User: The target is a Halobacterial output domain-containing protein from Streptomyces.

Target sequence: MDQQEKAAHLERWANPHTCLARVPVRVTDVGDTGEREAVFSPPLDQDARDDLDQLIQADPCFILRLDGSAVEVRAEAHGDLGRLRPAAVLER

Starting nanobody: QVQLVESGGGSVQAGGSLRLSCAASGYSISDDGMAWFRQAPGKGDERVAVIFGFYGLTNYADSVKGRFTISQDNAKNTVYLQMNSLKPEDTALYYCASRTEIIIGGKWDNWGQGTQVTVSS

The two are predicted to dock like this:
């Protein structure tokens, strides 16, 4: 039973001083691969969704901040649902 | 302390062009997001354009796509709004805004005083 929903943040930083995105999400593990489903919580307004879609199109790599740790992920968003795949496993 | 100062507003006939400027101090536009908003009489605020300074990515309201262009000059720490093919419906107080830490999902932290644009038919 590894379907516990956890609170996290999806982040994009331009540099150590500037946060381009910090979006509250709830995530659930998908299988044992490090892949996760994410839901925006609270839901994003339309301007924020449009902006996030632009950032994902330019570069899908984000930081998932979960339980005090930070993991590089690749994001894919469809409405209020997204899939996050571990980028750090692929890039080392 | 962040300060945003708009300029370039004025009166123009429909079909004309104007270029607005937003000079920033206490804030590096190359590292963060900047936006132009407008407020027409009796209406709420509308974000007309946004630029993400790090990537140079832009987004526009549907009502201005193809007519307005947001851009930045990092050396002058200034953001511009080039407004072409102006319509009477574009008449509004235009003002710029910035965020210091959170661009998506956060609130706009700093606002300019605004510059009036009036488009006559």
């Amino acid at each position: 039973m590894d379907q516990q929903e956890k609170a996290a943040h999806l982040e994009r930083w331009a540099n150590p001083h500037t946060c381009l995105a910090r979006v509250p999400v709830r995530v659930t593990d998908v299988g044992d691969t490090g892949e996760r489903e994410a839901v925006f919580s609270p839901p994003l307004d339309q301007d924020a969704r449009d902006d996030l879609d632009q950032l994902i199109q330019a570069d899908p790599c984000f930081i998932l901040r979960l339980d005090g740790s930070a993991v590089e992920v690749r994001a894919e968003a469809h409405g209020d649902l997204g899939r996050l795949r571990p980028a750090a496993v692929l890039e080392r | 302390q962040v300060q945003l100062v708009e300029s370039g507003g004025g009166s123009v006939q429909a079909g004309g062009s104007l270029r607005l400027s937003c000079a920033a101090s206490g804030y590096s536009i190359s590292d963060d997001g900047m936006a132009w908003f407008r407020q027409a009489p009796g209406k709420g605020d509308e974000r007309v354009a946004v630029i993400f300074g790090f990537y140079g990515l832009t987004n526009y309201a549907d009502s201005v796509k193809g007519r307005f262009t947001i851009s930045q000059d990092n050396a002058k720490n200034t953001v511009y709004l080039q407004m072409n093919s102006l319509k009477p419906e574009d008449t509004a107080l235009y003002y710029c805004a910035s965020r210091t830490e959170i661009i998506i999902g956060g609130k706009w932290d700093n606002w300019g005083q605004g510059t009036q644009v009036t488009v006559s038919s």

Model: All structures and effects on binding here are computed predictions, not measurements.

User: How does the variant with binder edits L57V and N59Q fare against the starting baseline?

Model: It is predicted to fare worse, so the baseline stays. Binder L57, in CDR2, rests against target helix residues L55 and A58, while binder N59 grazes the same helix. Shorter valine may lose that reach, but the variant cannot be placed reliably.

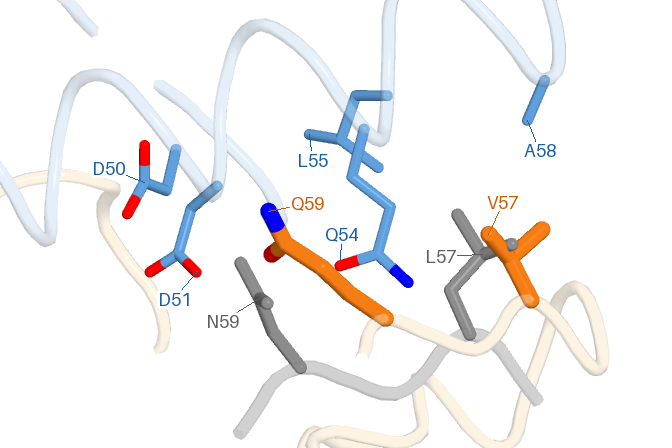
L57V and N59Q near target Q54, L55 and A58, with old side chains gray, new ones orange and target residues blue. Each close-up shows one of several predicted models, with close polar atoms joined by dashes; a bond that most other predictions lack is treated as absent in the text.

User: Do F52M and L57I improve binding?

Model: No, predicted binding is on a par, and neither is kept. In CDR2, M52 gives up the phenylalanine's packing against target D51. I57 still meets target A58 and exchanges target L55 for Q54, so this patch seems to allow some hydrophobic variation.

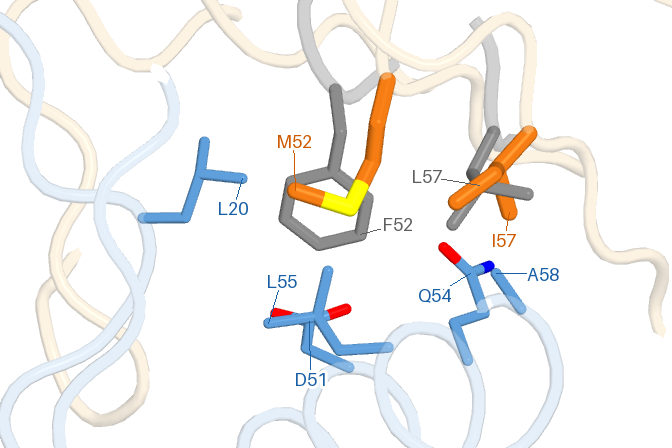
F52M and L57I beside target D51, Q54, L55 and A58.

User: How would F54L and Y55S change the interaction?

Model: They are expected to leave it much the same, so the baseline stands. Removing these CDR2 rings loses packing with target A14, L20 and L55 and a hydrogen bond to target R12. Those contacts appear dispensable in this design.

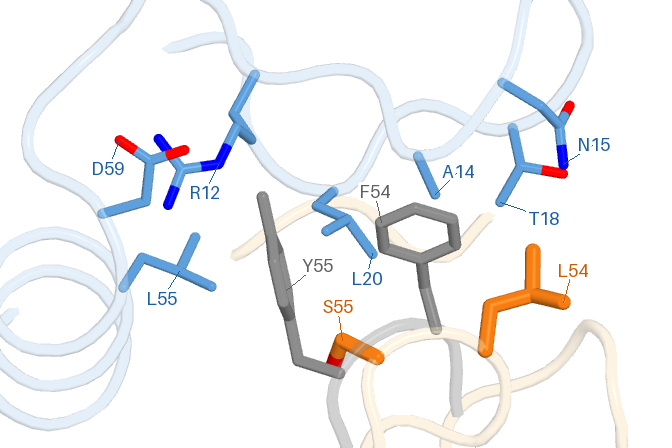
F54L and Y55S with target R12, A14, L20 and L55.

User: Could E101V and I104R give a tighter hold?

Model: No, the modelled hold stays similar, and neither is adopted. In CDR3, E101 and I104 make backbone hydrogen bonds with target C19 and L20, and I104 fills a largely hydrophobic patch. The variant's placement is uncertain, and the contacts do not explain why arginine is tolerated.

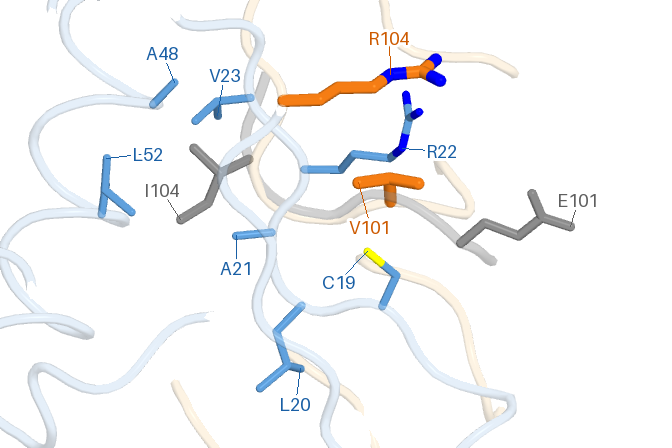
E101V and I104R near target C19, L20, A21 and L52.

User: How does the E101T and I103M variant fare?

Model: It fares better in the prediction and becomes the baseline. In CDR3, T101 trades a backbone bond with target C19 for packing against T18. M103 keeps contact with target L20, adds a backbone bond to it and reaches target L55. This closer fit may outweigh the packing lost by binder F52 and F54, though neither edit is isolated.

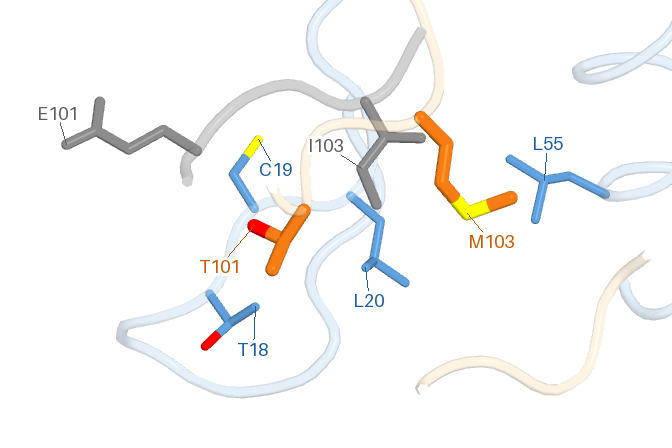
E101T and I103M with target T18, C19, L20 and L55.

User: Is binding improved by I102L, M103S and I104R?

Model: No, predicted binding declines sharply, and the edits are dropped. Binder M103 and I104 both pair with the backbone of target L20 and lean on target L55. Serine and arginine would make this CDR3 stretch much more polar, a plausible cost, but no dependable structure shows their contacts.

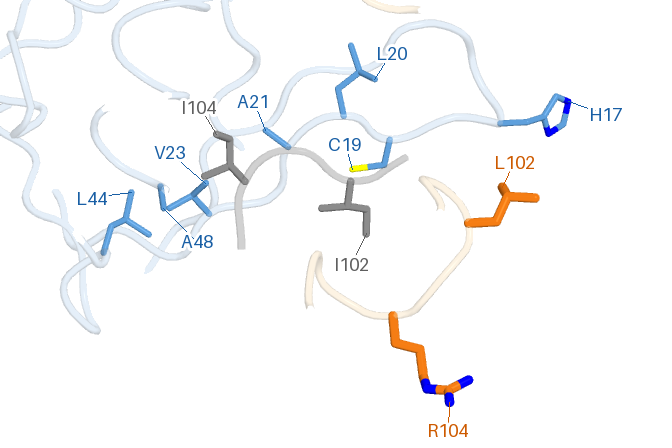
I102L and I104R laid onto the baseline's pose, near target C19, L20, V23 and L44.

User: How would just I102L and I104R change the interaction?

Model: They are predicted to weaken it greatly, so the baseline remains. Retaining binder M103 brings no rescue or reliable placement. Arginine may suit the patch around target V23 and L44 poorly, yet an earlier variant tolerated it, so I102L may matter despite I102's faint contacts.

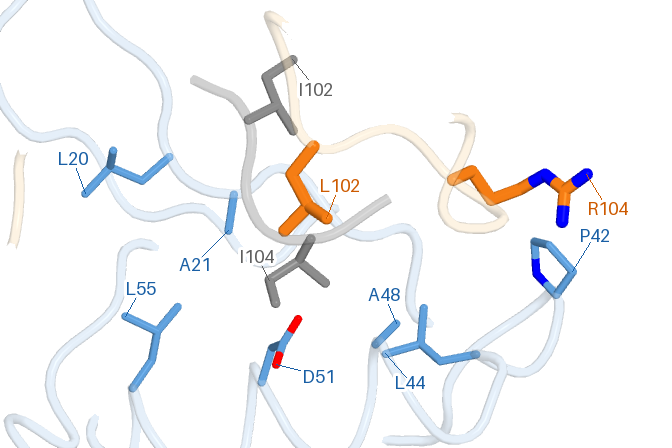
I102L and I104R overlaid on the baseline's pose, with target L20, A21, L44 and D51.

User: Could D31Y, I104A and G106S tighten the hold?

Model: Yes, the computed hold is tighter, and all are carried forward. In CDR1, Y31 lies against target A14 and T18, where aspartate had no steady contact. In CDR3, A104 meets target P24 and S106 gains a hydrogen bond to target D45. The binder shifts, and its I102 takes over much of I104's role against target A21, D51 and L55. The gain cannot be assigned to one edit.

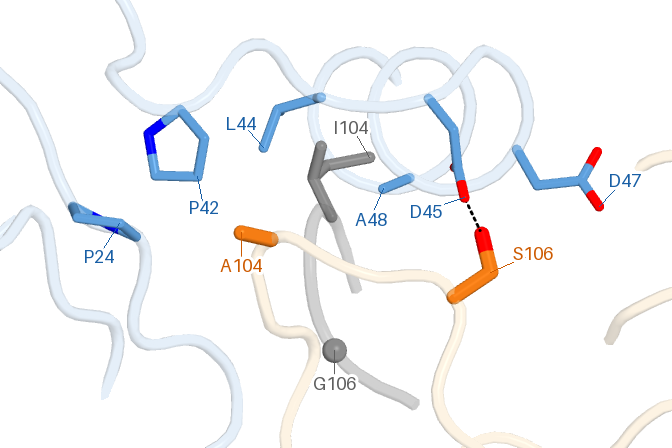
I104A and G106S near target P24 and D45, with the old binder laid onto the new pose.

User: How does the Y55T and I102D variant compare?

Model: It is predicted to fare far worse and is discarded. Binder I102 bonds with the backbone of target L20 and R22, its side chain beside target D51. Aspartate there would probably lose packing and repel D51, though the new arrangement is unresolved. Losing the ring of binder Y55 was tolerated earlier, which points toward I102D.

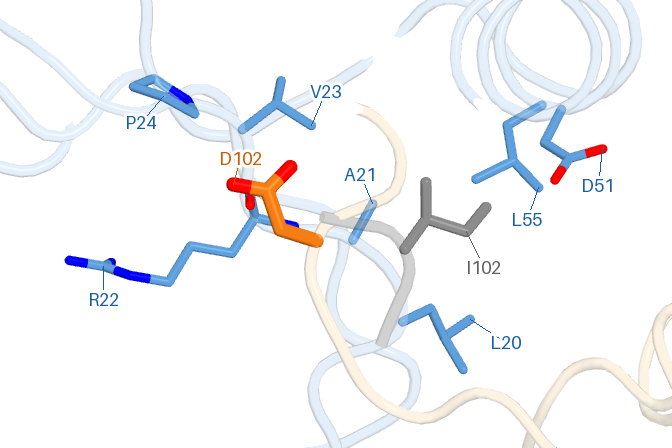
I102D superimposed on the baseline's pose, among target L20, A21, D51 and L55.

User: Do T100K and A104V improve binding?

Model: No, modelled binding declines, so neither stays. In CDR3, K100 only skims the target strand, as threonine did. V104 keeps target P24 and adds P42, while binder F52 loses target Q54. Extra bulk may disturb the fit, but the contacts give no clear cause.

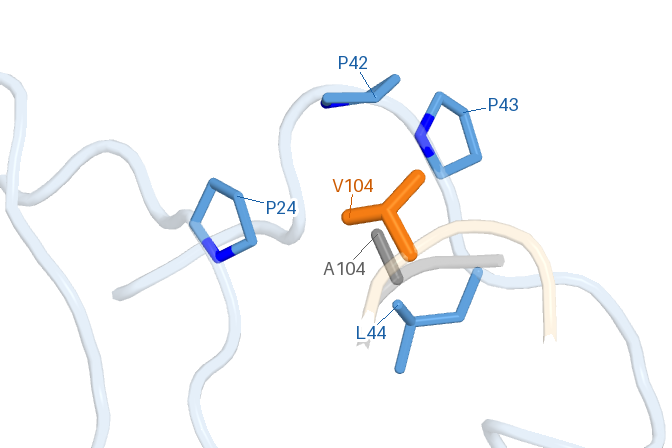
A104V beside target P24 and P42.

User: How would V50K and L57M affect the interaction?

Model: They are expected to weaken it and are not kept. In CDR2, K50 replaces a glancing contact with salt bridges to target D47 and D51, and M57 adds packing against target L55. However, binder framework residue R47 loses its own bridge to target D51, so lysine may simply displace an existing partner.

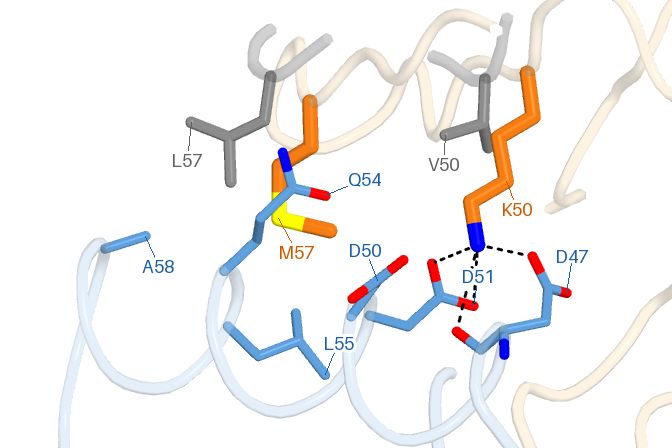
V50K and L57M with target D47, D51, Q54 and L55.

User: Could Y31R and T58S make the hold tighter?

Model: No, the predicted hold is far looser, leaving the baseline unchanged. Binder Y31 covers target A14 and T18, and T58 in CDR2 bonds through its backbone to target Q54. Serine could preserve that bond, making the lost ring the likelier cause, although the variant has no trustworthy pose.

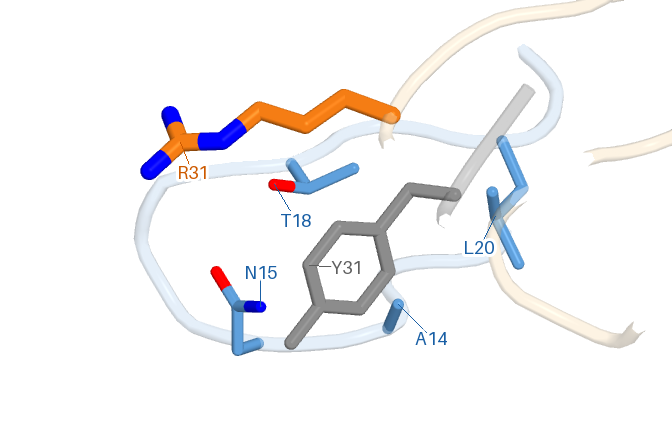
Y31R near target A14, N15 and T18.

User: How does the F54Y, G105T and K107T variant fare?

Model: It is predicted to fare better and becomes the baseline. Y54 contacts target A14 and L20 as phenylalanine did, while CDR3 positions 105 and 107 still make little or no contact. Binder A104 gains a backbone bond with target D45 as binder S106 loses its bond there. A subtle loop adjustment may help, but the edited residues' contacts do not explain the gain.

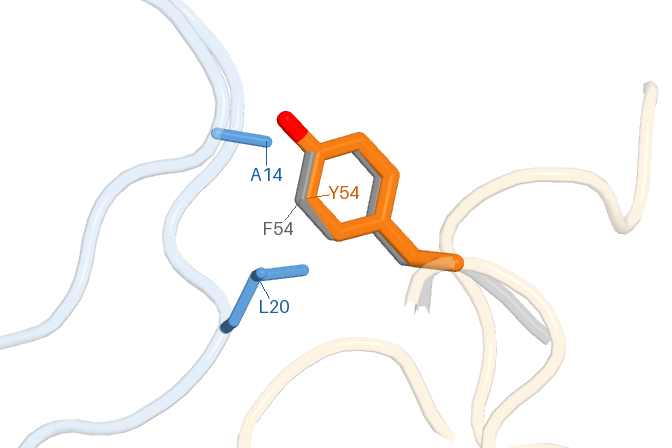
F54Y beside target A14 and L20.

User: Does binding improve with Y31K, T58S and T105P?

Model: No, computed binding declines, and the variant is set aside. K31 loses tyrosine's packing with target A14 and T18 and its hydrogen bond to target N15. S58 retains the bond to target Q54, again suggesting that the ring matters. Proline may also contribute, since neighbouring binder A104 loses its backbone bond with target D45.

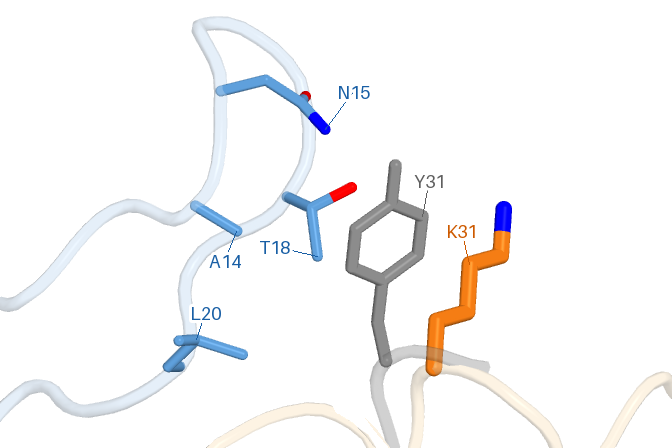
Y31K with target A14, N15, T18 and L20.

User: What would F52L and Y55L do to the interaction?

Model: They are predicted to strengthen it, and both join the baseline. The new CDR2 leucines only brush target L20 and L55, giving up the rings' packing and the bond to target R12. Binder T101 gains contact with target R22. Smaller side chains might let CDR3 settle better, but the local contacts do not account for the improvement.

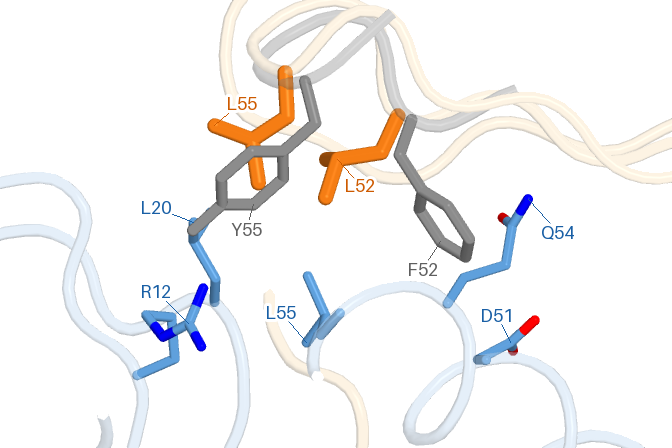
F52L and Y55L near target R12, L20, D51 and L55.

User: Could I102H and S106Y give a tighter hold?

Model: No, the modelled hold is much looser, and both are dropped. Binder I102 sits between the target's strand and helix, where a polar ring may fit badly. Binder S106 makes a backbone bond to target D45, and tyrosine could crowd that spot. Without a reliable placement, either could be responsible.

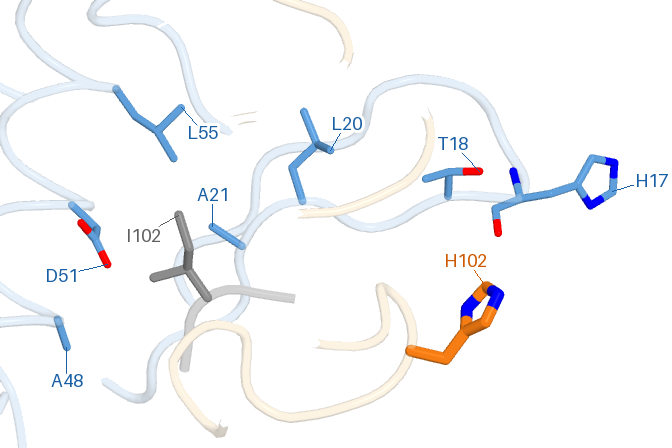
I102H laid onto the baseline's pose, near target L20, A21, D51 and L55.

User: How does the Y54R, R99N and I102V variant fare?

Model: It fares far worse in the prediction, so the baseline holds. The edits remove a ring lying against target A14 and L20, take away a CDR3 salt bridge to target D51 and shorten the well-packed isoleucine. Each is a plausible cost, and the new contacts cannot be determined.

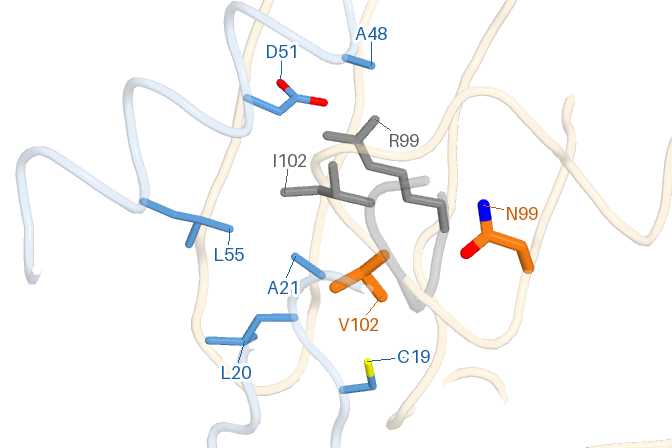
R99N and I102V with target L20, A21, D51 and L55.

User: Do L52F and R99G improve binding?

Model: No, predicted binding falls steeply, and neither is kept. F52 regains packing against target D51, but G99 loses the salt bridge to it. Earlier baselines carried F52, so the missing arginine is the likelier cause, though it is not tested alone.

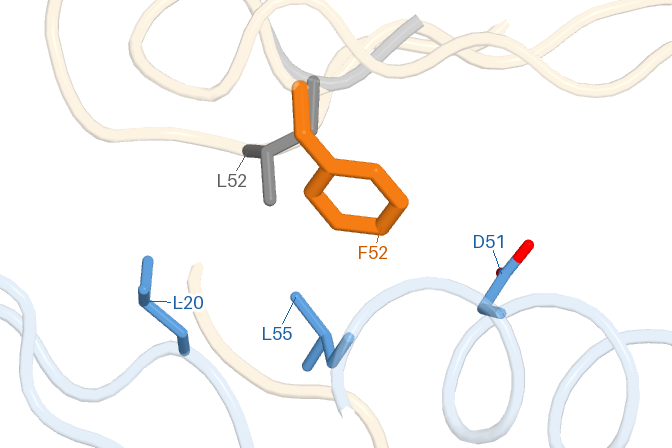
L52F beside target L20, D51 and L55.

User: Which design is best overall?

Model: It carries D31Y, F52L, F54Y, Y55L, E101T, I103M, I104A, G105T, G106S and K107T. It is predicted to bind far better than the start, with moderate confidence in the interface.

Final sequence: QVQLVESGGGSVQAGGSLRLSCAASGYSISYDGMAWFRQAPGKGDERVAVILGYLGLTNYADSVKGRFTISQDNAKNTVYLQMNSLKPEDTALYYCASRTTIMATSTWDNWGQGTQVTVSS

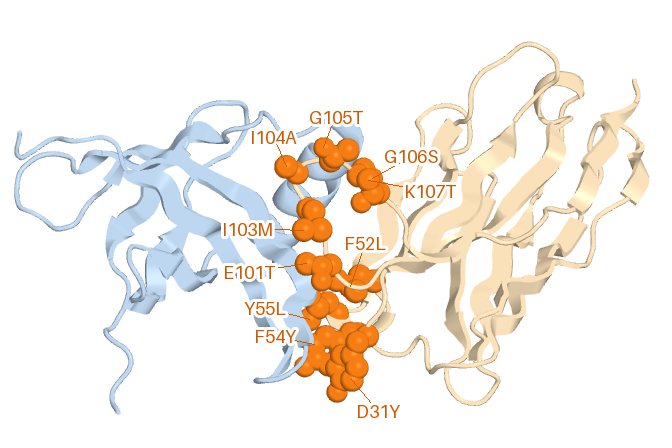
The final complex, with the target pale blue, the binder pale orange and side chains that differ from the start as orange spheres.

User: What does this target want from a binder?

Model: The predictions favor a CDR3 backbone that pairs with the target strand at L20 and R22, with isoleucine at binder position 102 tucked against target A21, D51 and L55. Beside it, binder T101 follows the strand, and small residues at 104 and 106 bring the backbone to target D45. Arginines at binder positions 47 and 99 complement the acidic target helix at D47 and D51. Tyrosines at 31 and 54 cover target A14, T18 and L20, while binder L57, T58 and N59 meet the helix around target Q54. Leucine suffices at binder positions 52 and 55.

The predictions argue against replacing binder I102 or R99, putting a positive charge at 31, adding a competing lysine at 50 or enlarging A104. These edits all come in combinations, so each warning is an inference. The most consistent concerns I102, since every variant that replaces it is predicted to bind far worse.